A tryptophan on one helix, with glutamate and serine side chains nearby, was the most distinctive residue of the site examined on a bacterial phospholipase C/D domain-containing protein. The binder was a nanobody, and each variant of it was made from the running best and compared with it. All structures and changes in binding described here were predicted by computation, and none was observed experimentally.

The target sequence, possibly a single domain of the protein, was: MTMAGTMIHLVIAVRIAENIKKNGYKIRLADGSNIHFDKNMFIAGNICPDGIMERKNYERNMKLHTHFRDGIPDGDFGKNGTIKLFEKRMADFWREHCEDERVASGLYLGYITHMMTDKRFILYERPKYFQNISKIGLTERDRETFVYFNKDTDLVDFKLVKEMPELSEAEKILRETRDYYIKNMITKEELDKSRRWIIKYFFEEKHIEENSKFLDYNSILKFCGDTVNYILDRLKNESYLDA

The starting nanobody was: EVQLVESGGGVVQPGGSLRLSCAASGFTSGYYIMYWYRQAAGIERELIASIYFPLLTEYVKSVKGRFTISRDNSENTMYLQMNSLRAEDTGLYYCAKRDIYDGDDFSGRGHRKKYWGQGTLVTVSS

Residues were numbered sequentially along each chain, without an antibody numbering scheme. In the starting model, the binder's Y31 in CDR1 and its Y52, P54 and L56 in CDR2 lay along the target helix carrying R143 to K151. Framework residues L47 and V60 rested against target I208, while CDR3 reached target D154, Y201, E205 and the tryptophan, W197.

The first variant, Y31N/R112K, had weaker predicted binding. Y31 had lain against target R143 and V147, whereas asparagine made only a hydrogen bond to R143. In CDR3, R112 had packed against target M53, S194 and W197, with a salt bridge to E54 and a hydrogen bond to S194; lysine merely grazed this patch. Positive charge alone may not replace arginine's flat, hydrogen-bonding guanidinium group, although the pose shifted and either edit could have been responsible.

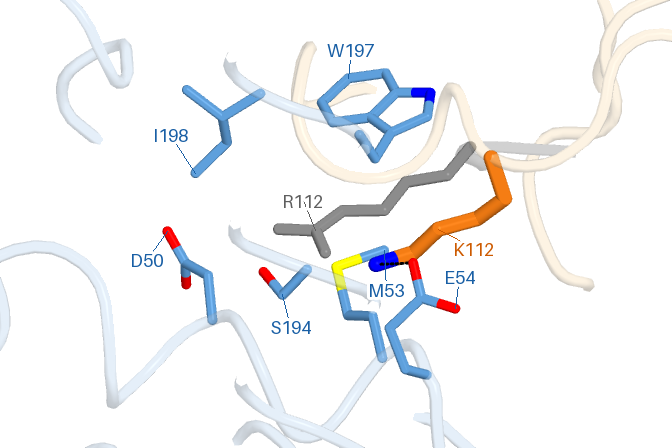
R112K near target E54, S194 and W197, with the old side chain in gray, the new one in orange and target residues in blue. Here and below, any dashes link polar atoms that lie close in one sampled model; a bond that most other predictions lack is treated as absent in the text.

I100L/F106P, both in CDR3, left predicted binding about the same. Leucine kept the isoleucine's contact with target N150 and added V147, while proline gave up the phenylalanine's contact with target M1. That aromatic contact appeared dispensable, but the pair was not retained.

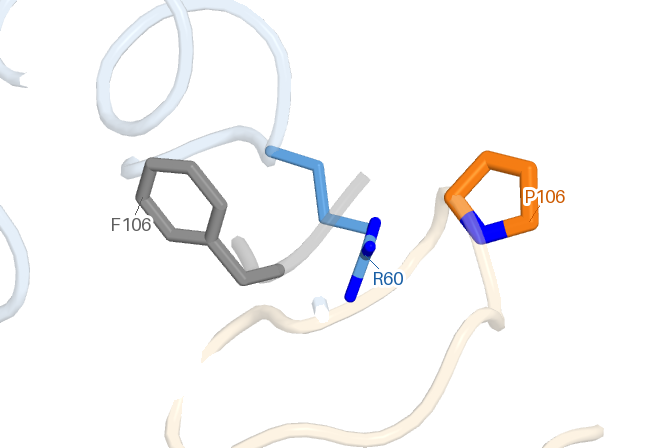
F106P beside target R60, with the old binder laid onto the new pose.

With the CDR3 edits R98G/F106A, predicted binding was much weaker. R98 had formed a salt bridge with target D154 and a hydrogen bond to Y201, and F106 had met target M1. The variant could not be placed reliably, so its contacts were unknown. Since proline had been tolerated at position 106, removal of the arginine was the likelier cause.

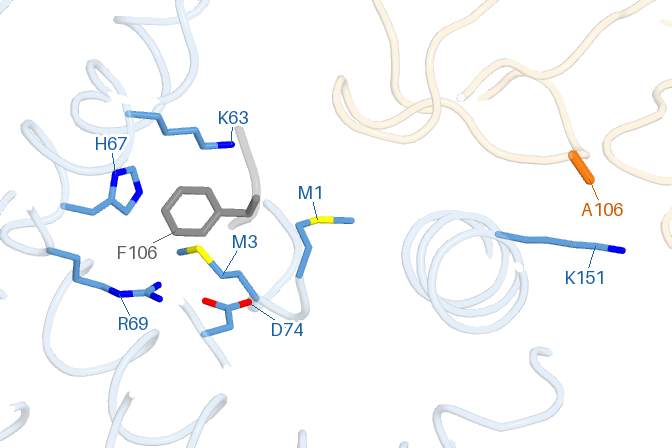
F106A, with the variant laid onto the earlier pose, among target residues including M1, M3, K63 and H67.

Y101P/R112T, also in CDR3, gave much weaker predicted binding, and no dependable pose emerged. Y101 had made no lasting target contact, but proline could have distorted the loop. Threonine was probably too short to reach target E54, S194 and W197 as R112 had done. The two effects could not be separated.

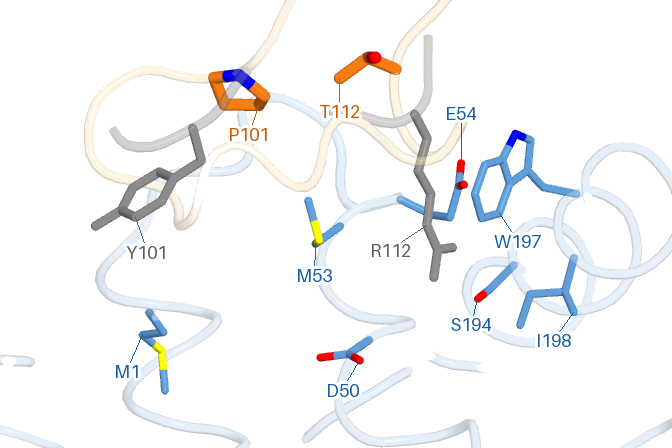
R112T and Y101P, with target residues including M1, E54, S194 and W197.

Predicted binding was essentially unchanged by L56W/D104W. L56 had packed against target V147, Y148 and K151; in a shifted pose, tryptophan left V147, kept the other two and reached L155 and K213. In CDR3, position 104 exchanged a glancing contact with target M1 for one with R60. The added bulk brought no evident benefit.

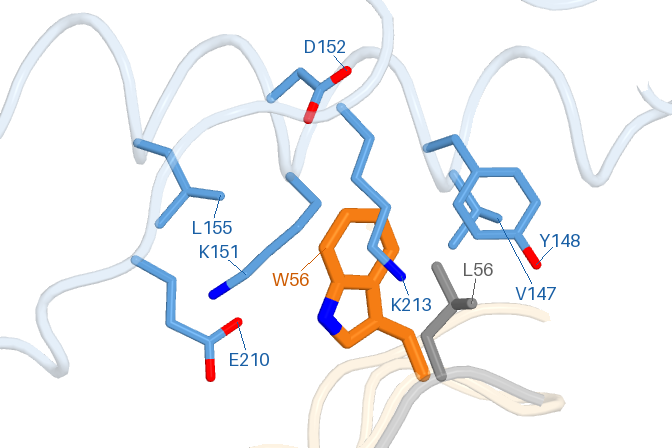
L56W among target V147, Y148, K151, L155 and K213.

The variant Y52P/I100V was predicted to bind much more weakly. Y52 had rested on target V147 and K151, and I100 on N150, but the new complex was too uncertain to assign contacts. Proline removes the aromatic ring and constrains the backbone, which made it a more plausible cause than the modest shortening to valine.

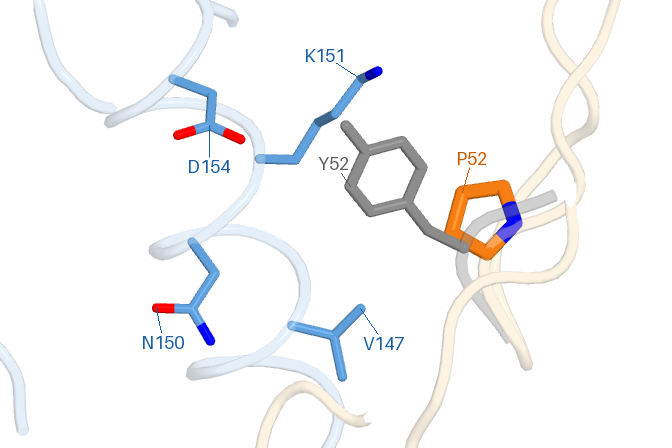
Y52P beside target V147, N150, K151 and D154.

Y31F/L56I made no appreciable difference to predicted binding. Phenylalanine covered target R143 and V147 as tyrosine had, suggesting that the hydroxyl contributed little, and isoleucine preserved the leucine's contacts with target V147, Y148 and K151. The starting design remained the running best.

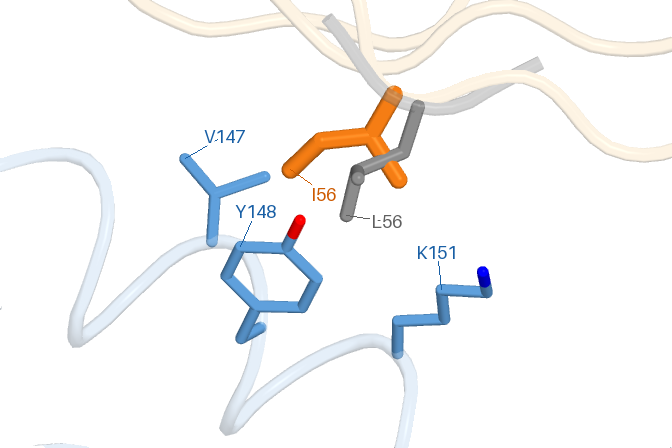
L56I against target V147, Y148 and K151.

For E58S/G110R, predicted binding was much stronger, and this variant became the running best. The binder's E58, in CDR2, had formed a salt bridge with target K151 but also sat close to the negatively charged E210. Serine hydrogen-bonded to both and stayed against target I208, plausibly relieving repulsion while preserving polar contact. In CDR3, where G110 had made no stable contact, arginine lay against target M53 and Y58 and hydrogen-bonded to the M53 backbone. The pose also moved, bringing binder Y52 onto target D154 as binder R98 lost its salt bridge there. Neither edit was tested alone, so the gain belonged to the pair.

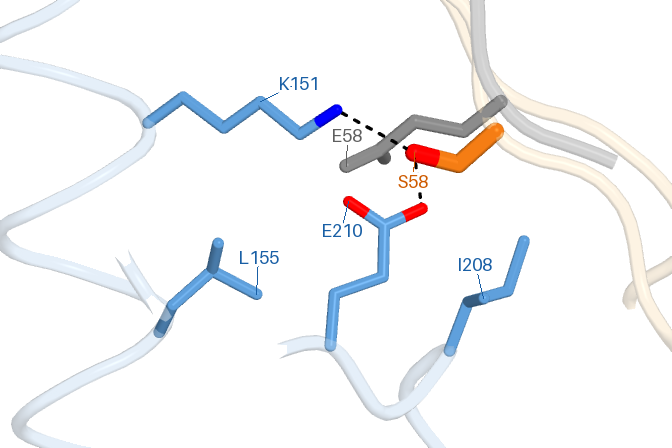
E58S with target K151, L155, I208 and E210.

Y35I/Y52I led to much weaker predicted binding than the new running best. Y52 had been packed against target N150, K151 and D154, with a hydrogen bond to D154, whereas isoleucine met only V147. In CDR1, position 35 lost a marginal contact with target Y201. The binder shifted, and its R98 parted from target Y201 and E205. Together with the earlier proline variant, this suggested that tyrosine suited position 52, though Y35 might also have supported the nanobody's own structure.

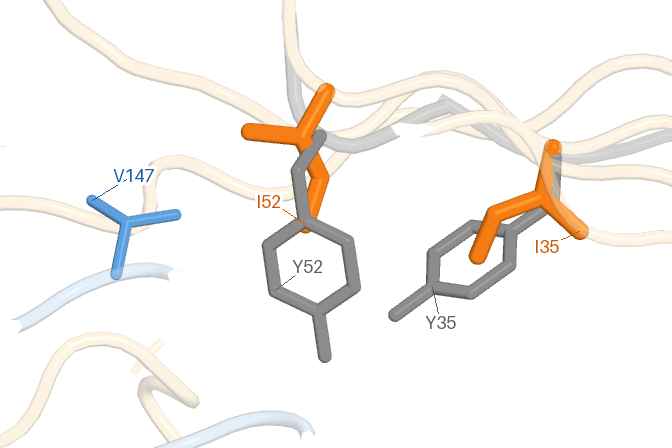
Y52I and Y35I with target V147, the old binder laid onto the new pose.

Y31F/F106D produced stronger predicted binding, and both edits were carried forward. Phenylalanine retained the tyrosine's contacts with target R143, F146 and V147. F106 had no persistent contact in the running best, and aspartate only brushed target M1, Y58 and R60. The contacts did not clearly explain the gain, although replacing an unengaged hydrophobic ring with a negative charge near target R60 may have helped.

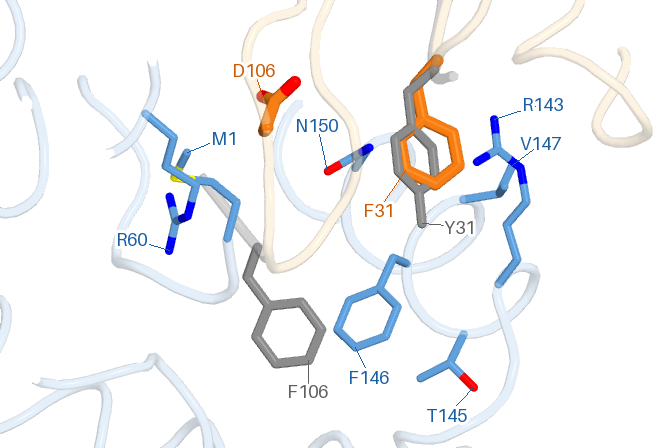
Y31F and F106D, with target residues including M1, R60, R143, F146 and V147.

Predicted binding became much weaker with Y35P/R112T. R112 had held a salt bridge to target E54, a hydrogen bond to S194, and both packing and a backbone hydrogen bond with W197; threonine kept none of these. Proline lost the light contact of Y35 with target Y201 and may have strained the fold. Every replacement of R112 had accompanied weaker predicted binding, though always alongside another edit.

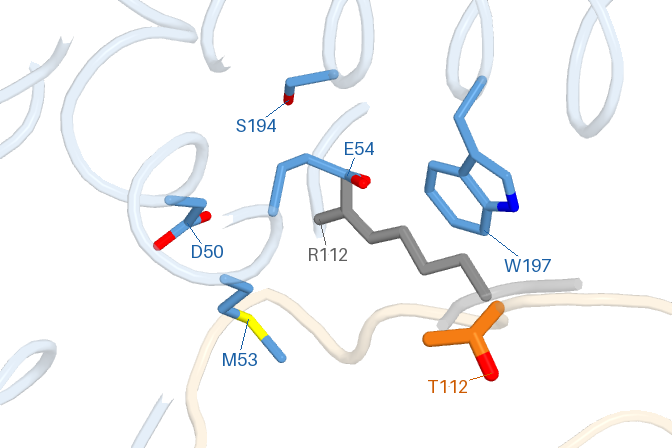
R112T with target D50, M53, E54, S194 and W197.

The CDR2 pair P54Y/S58K was predicted to bind much more weakly. Position 54 stayed peripheral, skimming target E144 instead of V147. Lysine lay against target K151, I208 and E210 but lacked the serine's hydrogen bonds, and the pose shifted. With opposite target charges so close together, a binder side chain of either charge would probably face some repulsion.

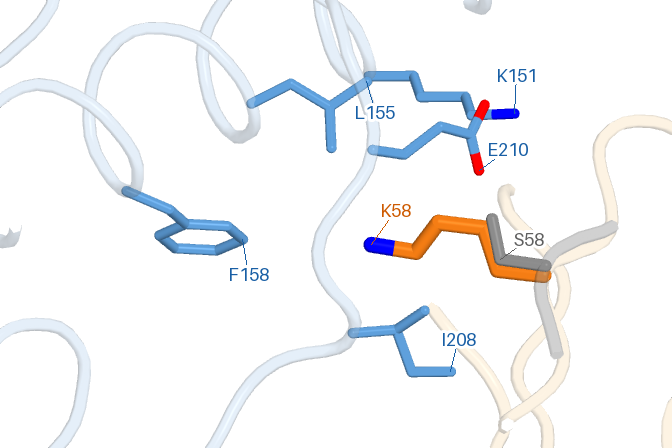
S58K among target K151, L155, F158, I208 and E210.

S58T/G103L resulted in much weaker predicted binding. Threonine remained against target I208 but, despite its hydroxyl, lost the hydrogen bonds to K151 and E210. In CDR3, leucine reached target N150, where glycine had made no steady contact. In the altered pose, binder F31 left target F146 and binder R112 lost its hydrogen bond to S194. Either the extra methyl group or the loss of a flexible glycine could have disturbed the fit.

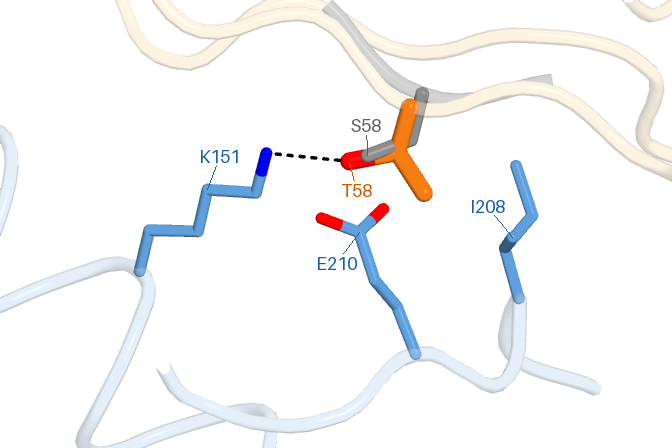
S58T beside target K151, I208 and E210.

With L56V/D104R, predicted binding was weaker. Valine touched the same target residues as leucine, V147, Y148 and K151, though perhaps less snugly. D104 had lightly contacted target R60, whereas arginine lay against target F146 and hydrogen-bonded to the R141 backbone. These contacts did not account for the loss.

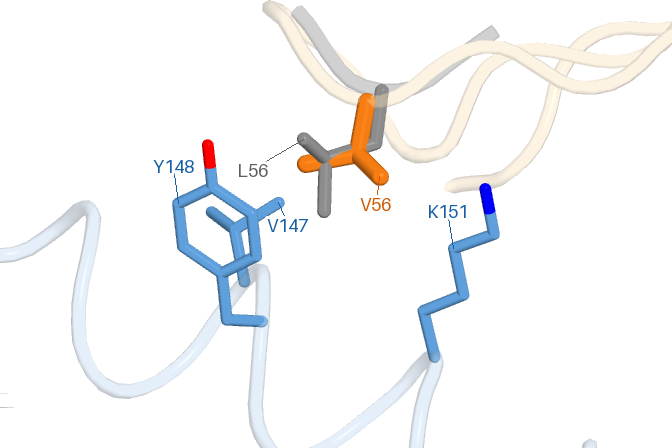
L56V against target V147, Y148 and K151.

The best design overall was Y31F/E58S/F106D/G110R, with a confidently modelled interface and much stronger predicted binding than the start. Its sequence was: EVQLVESGGGVVQPGGSLRLSCAASGFTSGFYIMYWYRQAAGIERELIASIYFPLLTSYVKSVKGRFTISRDNSENTMYLQMNSLRAEDTGLYYCAKRDIYDGDDDSGRRHRKKYWGQGTLVTVSS

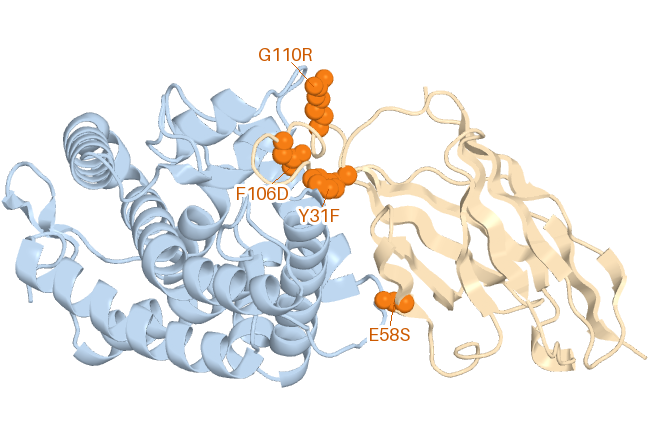
The whole final complex, with the target in pale blue, the binder in pale orange and the side chains that differ from the start as orange spheres.

Along the target helix from R143 to D154, the predictions favored a binder with an aromatic ring at position 31, tyrosine at 52 and a hydrophobic side chain at least as large as leucine at 56. At binder position 58 they favored a small, neutral serine able to hydrogen-bond to both target K151 and E210, next to the framework contacts with target I208. In CDR3, they favored R112 at the target's E54, S194 and W197 patch, and R98 against target Y201 and E205. Binder D106 and R110 arrived in favorable pairs, but neither was among the firm contacts of the final model.

Because all edits came in pairs, these preferences remained inferences. Within that limit, the predictions favored keeping binder R98, R112 and Y52, avoiding charge or branching at position 58, and avoiding proline in place of the tyrosines at 35, 52 and 101.